The problem at this site on phosphopantetheine adenylyltransferase is how to cover two kinds of surface at once. An exposed strand offers backbone hydrogen bonds, while the helix beside it presents greasy side chains mixed with polar and charged ones. The binder here is a 64-residue miniprotein. All structures are modelled, and every effect on binding is judged by a computed interface score, with nothing measured.

Target sequence: MSKVLYPGSFDPITKGHMNIIEQASNLFDEVVIAVLKNPSKKNYLFTFEERVEIIKELYRKVNNIKVVTGNTATIDLALLHECKAIIRGLRSISDFDYEIGLSQINRELTNNEINTICLFADKNYQFVSSSMVKEVFSLNKDISTYVHPLVEEKMLIKRRILTK

Starting binder: MKNYIKLTKKKLKSGKEIYIADFYFNGNRSMMVIFSKEKLKELIEFFKKLEEKGEPLISDVEIE

Here is the predicted structure of the unmutated complex.
């Protein structure tokens, strides 16, 4: 039974993230999406609870996807949820040097129990990140090509609340 | 102990062909990269550049 962890802050979850999740769900028996609190990160658009709720709604009908939460190191979450590997999404070859180093560290820290599995985002999503989406959104520009319609709706509602 | 990359081609039950690069450091696999044929040439060039720099992590590339 191949179970893999896909960790992230997902603020917001993008079509790039969803592309990686789709690839992983087709390759492995179960994908555990781990939503990280990461309190040291700044400029959250959505609260932790909102991010979890959005992702659960997106994947409600997908049987081999589970959503979990954590405020601990990614390798600890992988062990806790009995995952064999951590999924990393690559947008280009330029990410490779960093991921090689990280995978070595994670392997050592888990006594060789946790592998890193890297998947390349489809070329249509090469430039899509949560930070880019938030930047485009802050300029009042169209984000519909970068996020799911549900996510766009939630972002528009959030903006209305923050500006009232 | 030896640092190397093993590159293999696999066919999934769906009929889709994928490529797997397994990275070995001191005899242990730490990272697996799964990719399509479109990335193959680019990745091989990247691996060769790492070898030219004398990076201790990669010493050989094997292709099946």
């Amino acid at each position: 039974m191949s179970k893999v962890l896909y960790p992230g802050s997902f603020d917001p979850i993008t079509k790039g993230h969803m592309n990686i999740i789709e690839q992983a769900s087709n390759l492995f028996d179960e994908v555990v999406i781990a939503v990280l609190k990461n309190p040291s990160k700044k400029n959250y658009l959505f609260t932790f609870e909102e991010r979890v709720e959005i992702i659960k709604e997106l994947y409600r009908k997908v049987n081999n996807i589970k959503v979990v939460t954590g405020n601990t190191a990614t390798i600890d979450l992988a062990l806790l949820h009995e995952c064999k590997a951590i999924i990393r999404g690559l947008r280009s070859i330029s990410d490779f040097d960093y991921e090689i180093g990280l995978s070595q560290i994670n392997r050592e820290l888990t006594n060789n129990e946790i592998n890193t599995i890297c998947l390349f985002a489809d070329k249509n999503y090469q430039f899509v990140s949560s930070s880019m989406v938030k930047e485009v959104f802050s300029l009042n520009k169209d984000i519909s090509t970068y996020v799911h319609p549900l996510v766009e709706e939630k972002m528009l509602i959030k903006r209305r609340i923050l500006t009232k | 102990m030896k640092n190397y990359i093993k590159l293999t081609k696999k066919k999934l039950k769906s009929g889709k062909e994928i490529y797997i690069a397994d990275f070995y450091f001191n005899g242990n696999r730490s990272m697996m990269v799964i990719f399509s044929k479109e990335k193959l040439k680019e990745l091989i060039e990247f691996f060769k550049k790492l070898e030219e720099k004398g990076e201790p992590l990669i010493s050989d590339v094997e292709i099946e």

At the start, the binder's third strand pairs with the target backbone at Thr116 and Cys118, and the binder's helix lies against target Ile93, Phe96 and Phe120. Each design below changes the current lead, initially this starting binder, and is compared with it.

The first design changes Leu12 to Glu and Leu57 to Val, and predicted binding is essentially unchanged. Leu12, on the binder's first strand, rests against target Leu27, whereas Glu only grazes Asn26 and Leu27. Val57 gives up a faint touch on target Ile100. Both contacts seem peripheral, and the lead stays.

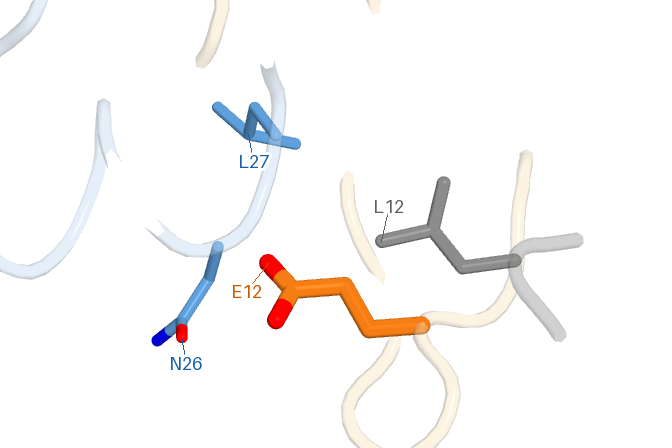
Leu12 to Glu beside target Asn26 and Leu27, with the old side chain gray, the new one orange and target residues blue. Only one of the repeated predictions is pictured each time, with dashes for its possible hydrogen bonds; the description keeps to bonds found in a majority of the models.

With Met32 to Ile, Lys39 to Arg and Leu43 to Asn, predicted binding is stronger. Ile32, whose branched shape suits a strand, keeps the backbone pairing and adds target Asn115 to its contact with Ile117. On the helix, Arg39 still meets target Phe120 but also reaches Lys123 and hydrogen bonds to the Ala121 backbone. Asn43 trades target Ile93 and Phe96 for Phe120. The credit cannot be divided, and all three enter the current lead.

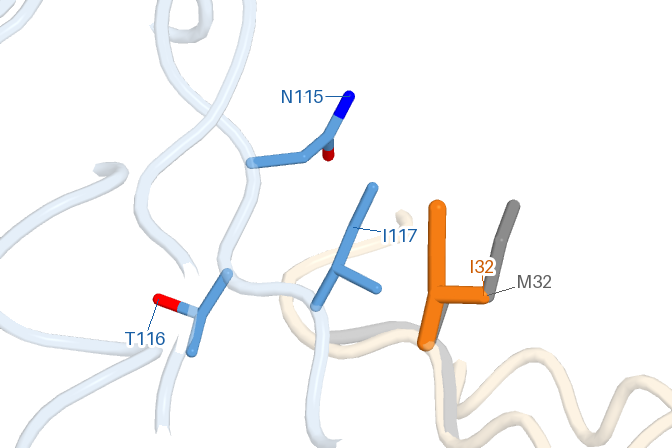
Met32 to Ile, with target Asn115, Thr116 and Ile117.

Changing Ser30 to Val and Ile34 to Val lowers predicted affinity. Both sit on the pairing strand. Val30 retains only target Gln104, losing serine's contacts with Ser103 and Arg107 and its backbone bond to Thr116. Val34, one carbon shorter than Ile, still reaches target Leu119 but misses Leu27 and Ile117. A branch may crowd position 30, while position 34 appears underfilled.

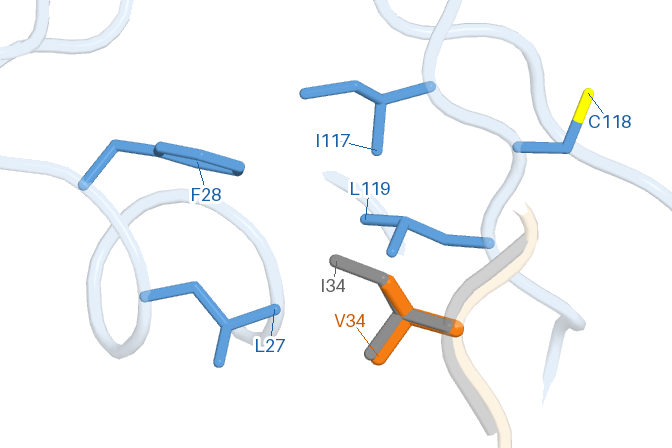
Ile34 to Val, with target Leu27, Phe28, Ile117, Cys118 and Leu119.

The next design combines Asn28 to Val, Ser30 to Ala, Glu55 to Lys and Ile63 to Leu, and it is superior by the score. Val28 settles against target Arg107 and Asn112, where Asn only brushed the latter. Ala30 cannot hydrogen bond to Ser103 through its side chain, but keeps Gln104, Arg107 and the Thr116 backbone bond, suggesting that small size matters more than a hydroxyl. The two loop changes make no lasting contact. All four carry forward.

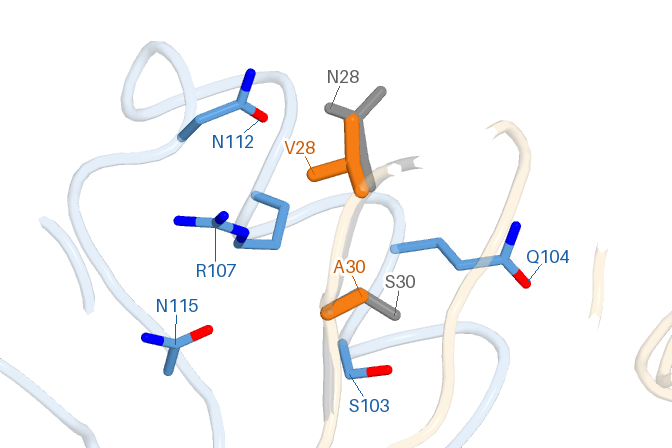
Ser30 to Ala and Asn28 to Val, near target Ser103, Gln104, Arg107 and Asn112.

Predicted binding is reduced by Phe25 to Tyr, Glu38 to Tyr and Phe47 to Leu. Tyr25, on the second strand, covers target Ile100 and Gln104 as Phe did. Tyr38 removes a negative charge near target Asp122 but hardly engages. Leu47 loses the helix's contact from this position to target Phe96, although binder Phe23 and Met31 pick that residue up. Ala30 also loses its bond to Thr116, so a disturbed strand pairing may contribute.

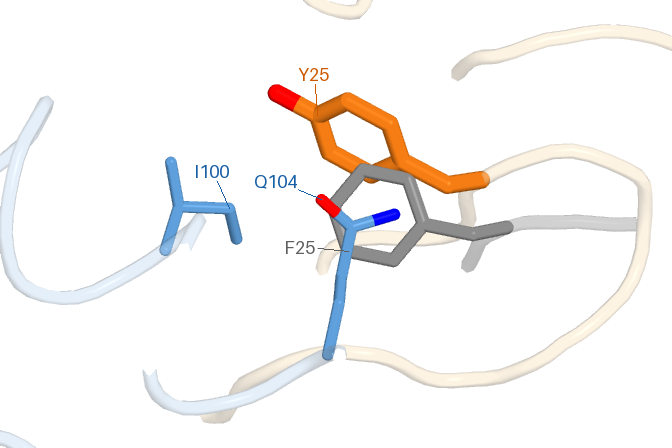
Phe25 to Tyr, with target Ile100 and Gln104.

For Phe23 to Tyr, Phe25 to Trp, Arg29 to Lys and Phe35 to Val, predicted binding is far weaker. The model cannot place this binder reliably, so there are no new contacts to read. In the lead, Phe23 and Phe25 face the target helix around Ile100, Arg29's backbone bonds to Arg107, and Phe35 meets Phe120. Enlarging two rings while removing a third could spoil the fit, but no single cause is identifiable.

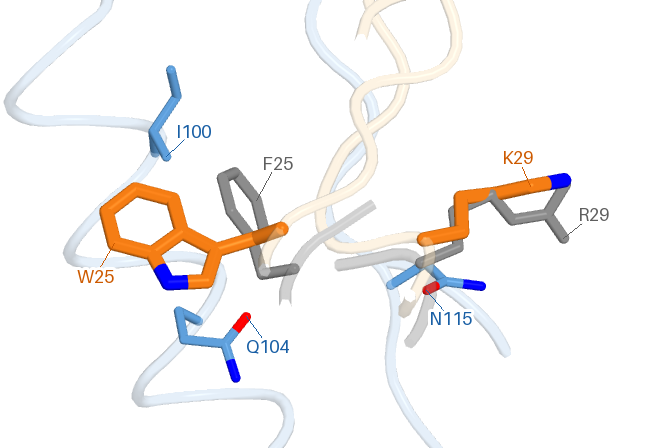
Phe25 to Trp and Arg29 to Lys, with target Ile100, Gln104 and Asn115.

Val28 to Ala together with Phe46 to Val is expected to hurt. Ala28 loses target Asn112 and only skims Arg107. Val46 still touches target Ile93 and Phe96, presumably covering less than a ring does. Ala30's bond to Thr116 disappears, and a new salt bridge from binder Lys53 to target Asp97 does not rescue the design.

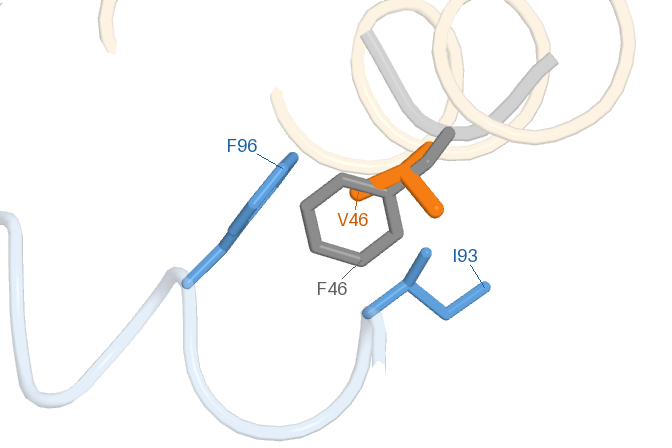
Phe46 to Val, with target Ile93 and Phe96.

When Arg39 changes to Ala and Pro56 to Ile, predicted affinity is much lower, and no dependable complex emerges. Alanine is too short for arginine's contacts with target Phe120 and Lys123 and cannot supply its side-chain bond to Ala121. That is the likelier cause, since Pro56 has no regular target contact, though an effect on the binder's loop remains possible.

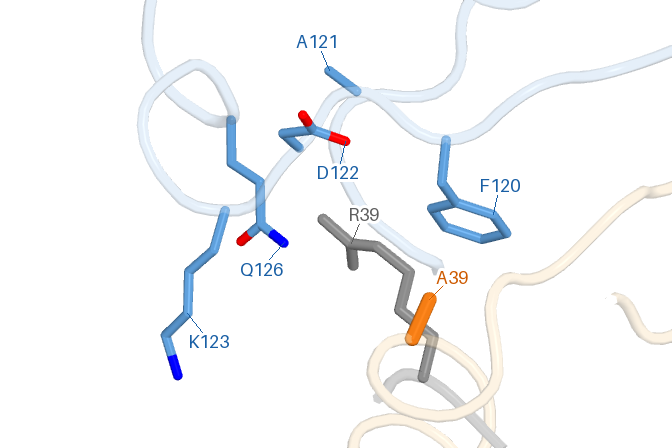
Arg39 to Ala, near target Phe120, Ala121, Asp122 and Lys123.

A design with Leu12 to Val and Asn43 to Leu is far inferior by the score, again with an uncertain placement. The changes affect contacts with target Leu27 and Phe120, respectively. Those contacts do not explain such a drop: position 12 accepted Glu earlier, and Leu43 belonged to the starting binder. Leucine may fit differently among its altered neighbours.

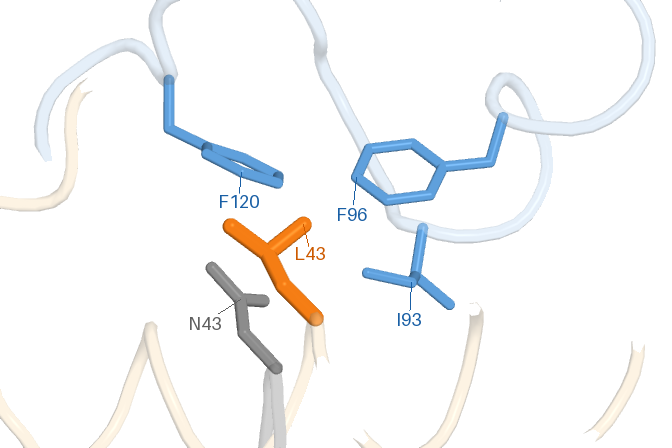
Asn43 to Leu, laid onto the earlier design's pose, with target Ile93, Phe96 and Phe120.

Predicted binding is improved with Glu38 to Asp and Pro56 to Phe. Glu38 holds a negative charge close to target Asp122; the shorter Asp no longer makes that approach and just brushes Lys123. Phe56 reaches from its loop to target Ile100, which proline did not. Less repulsion and more hydrophobic cover are both plausible gains, and this becomes the current lead.

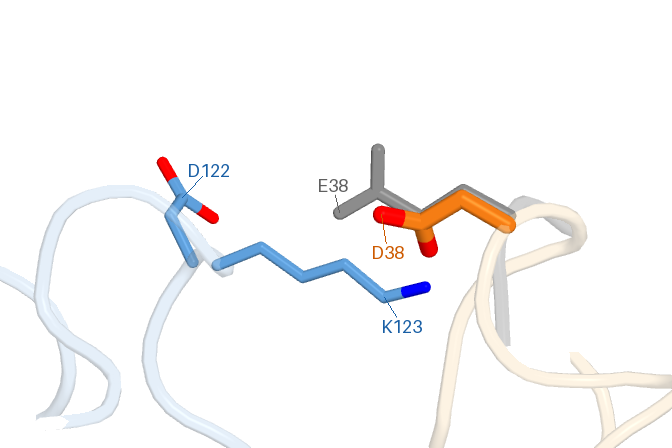
Glu38 to Asp, beside target Asp122 and Lys123.

Combining Val28 to Ala, Asn43 to Tyr and Phe47 to Gly makes predicted binding much weaker. Ala28 again loses target Asn112, Tyr43 leaves Phe120, and Gly47 has no side chain to offer Phe96. Glycine may also loosen the binder's helix. Ala30 gains a backbone bond to target Ser103 but loses the one to Thr116, so the damage looks widespread.

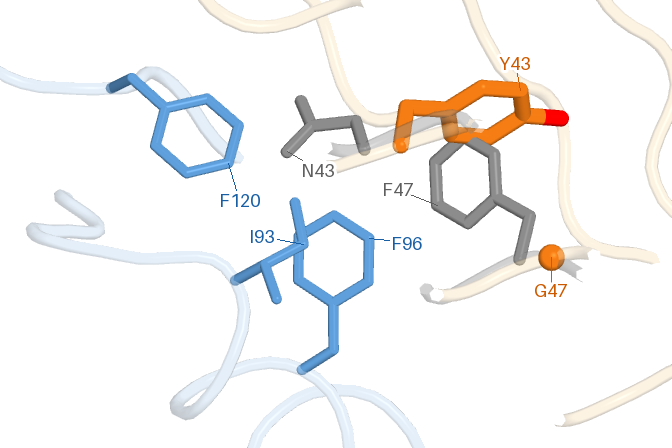
Asn43 to Tyr and Phe47 to Gly, with target Ile93, Phe96 and Phe120.

Phe25 to Leu with Arg29 to Met leaves predicted affinity about level. Leu25 still covers target Ile100 and Gln104, and Met29 keeps the backbone bond to Arg107, so neither the ring nor the charge seems essential. Ala30 loses contacts, including its Thr116 bond, perhaps offset by new packing on target Ile93 and Phe96. The lead is retained.

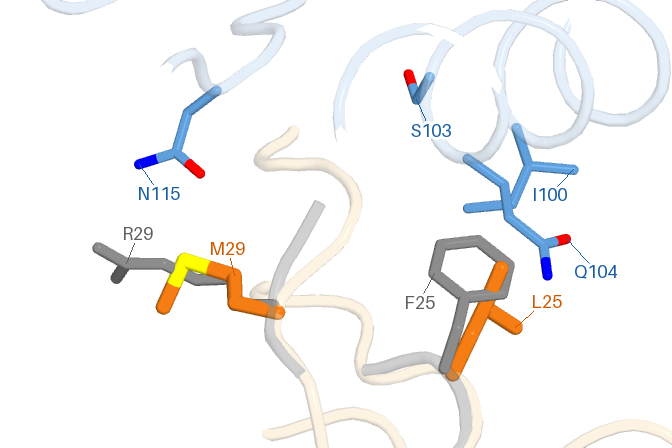
Phe25 to Leu and Arg29 to Met, with target Ile100, Ser103, Gln104 and Asn115.

Arg29 to Pro, paired with Asp38 to Glu, is inferior by the score. Pro29 loses the backbone bond to target Arg107, possibly because its ring constrains the strand, and binder Ala30 and Ile32 lose Ser103 and Asn115, respectively. Glu38 leans on target Lys123 without the earlier approach to Asp122 being evident, which makes proline the stronger suspect.

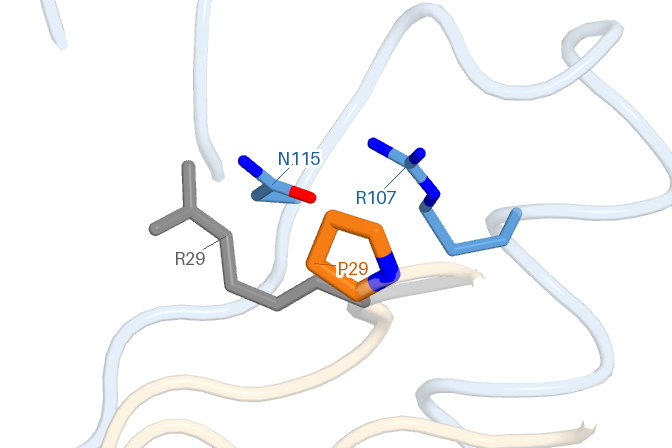
Arg29 to Pro, with target Arg107 and Asn115.

Predicted binding is sharply reduced by Arg29 to Thr, Val33 to Phe and Asn43 to Ile. Thr29 keeps the bond to target Arg107, and Ile43 still meets Phe120. Phe33 adds target Leu90 and Phe120 to valine's Phe96 and Cys118, yet binder Ala30, Ile32 and Phe35 each lose a contact. A large ring mid-strand may wedge the surfaces apart, so touching more residues need not mean fitting better.

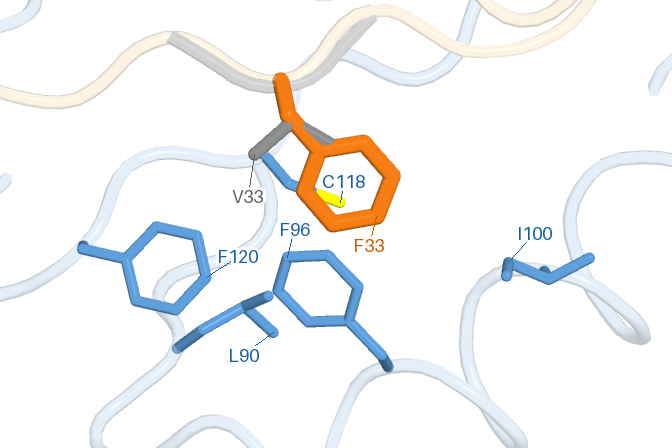
Val33 to Phe, among target Leu90, Phe96, Ile100, Cys118 and Phe120.

With Ile34 to Thr and Asp38 to Phe, predicted affinity is far lower. Thr34 keeps its backbone bond to target Cys118 but loses Leu27, Ile117 and Leu119, a greasy patch ill suited to a small polar side chain. Phe38 lies against target Lys123, while binder Arg39 loses both that residue and its bond to Ala121. Either loss could be costly.

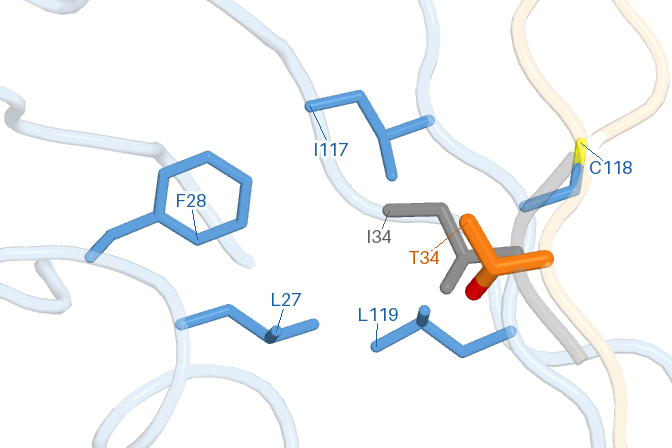
Ile34 to Thr, with target Leu27, Phe28, Ile117, Cys118 and Leu119.

Changing Phe46 to Tyr and Ile58 to Tyr is expected to help. Tyr46 preserves the ring's contacts with target Ile93 and Phe96 and adds a hydrogen bond to Asp97, a good match for a hydrophobic patch with an acidic rim. Position 58, on the fourth strand, stays clear of the target, so Tyr46 is the more probable source of the gain. Both join the current lead.

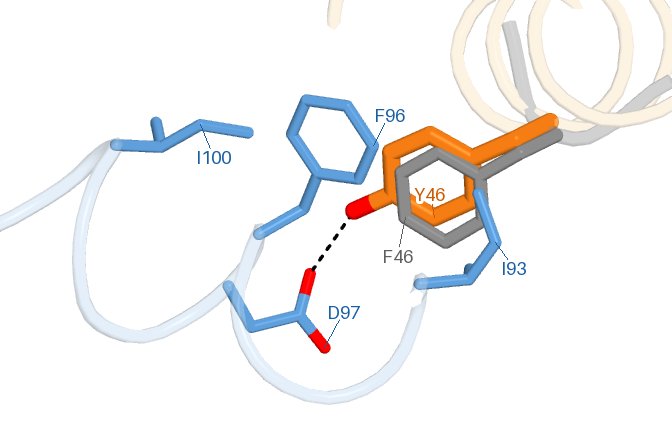
Phe46 to Tyr, with target Ile93, Phe96, Asp97 and Ile100.

After Lys13 to Glu and Arg29 to Leu, predicted binding is practically unchanged. Loop position 13 has no persistent target contact with either charge, and Leu29 keeps the backbone bond to target Arg107, as Met did. Binder Asp38 gains a backbone bond to Lys123 while Ile32 loses Asn115. Neither change is kept.

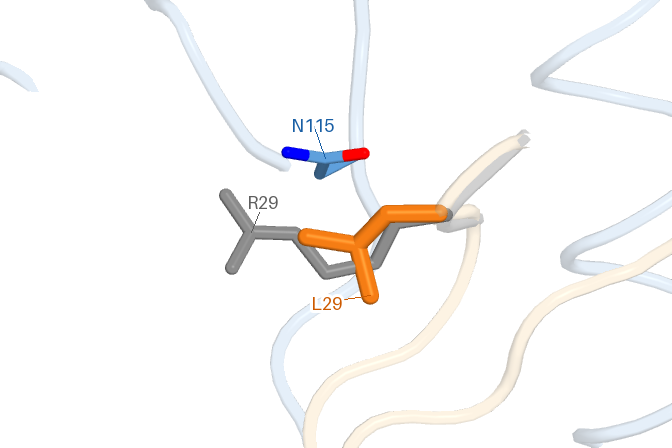
Arg29 to Leu, beside target Asn115.

The best design overall is therefore the lead that acquired Tyr46 and Tyr58. Its interface is modelled with confidence, and its predicted binding is far stronger than the starting binder's.

Final binder: MKNYIKLTKKKLKSGKEIYIADFYFNGVRAMIVIFSKDRLKENIEYFKKLEEKGKFLYSDVELE

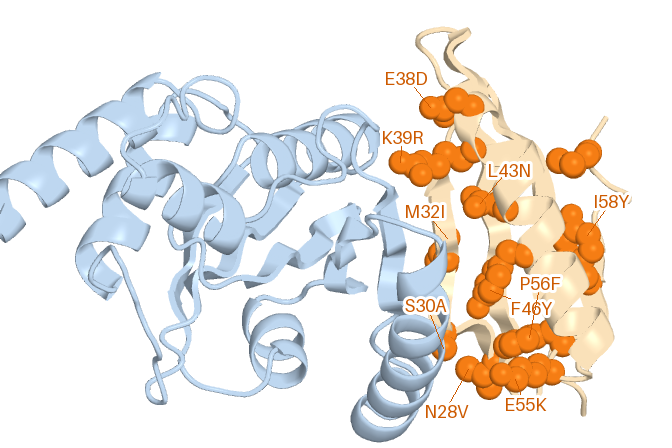
The final complex, with the target pale blue, the binder pale orange and side chains that differ from the start as orange spheres.

The predictions favor a binder strand paired with target Thr116 and Cys118, with side chains sized to their spaces: Val at 28, small Ala at 30, Ile at 32, compact Val at 33 and a full Ile at 34 to cover target Leu27, Ile117 and Leu119. Binder position 29 works through its backbone and accepts Arg, Met or Leu. Around target Ile100, they favor hydrophobic cover from Met31, Phe56 and Phe or Leu at 25. On the binder's helix, they favor short Asp at 38, Arg39 reaching the target's Ala121 backbone, Asn43, and rings at 46 and 47 over target Phe96, with Tyr46 also bonding to Asp97.

Since the changes came in groups, the cautions are inferences too. The predictions argue against proline at binder position 29, branching at 30, bulk at 33, hydrophobic replacements for Asn43, and shrinking the side chains at 28, 34, 39, 46 or 47.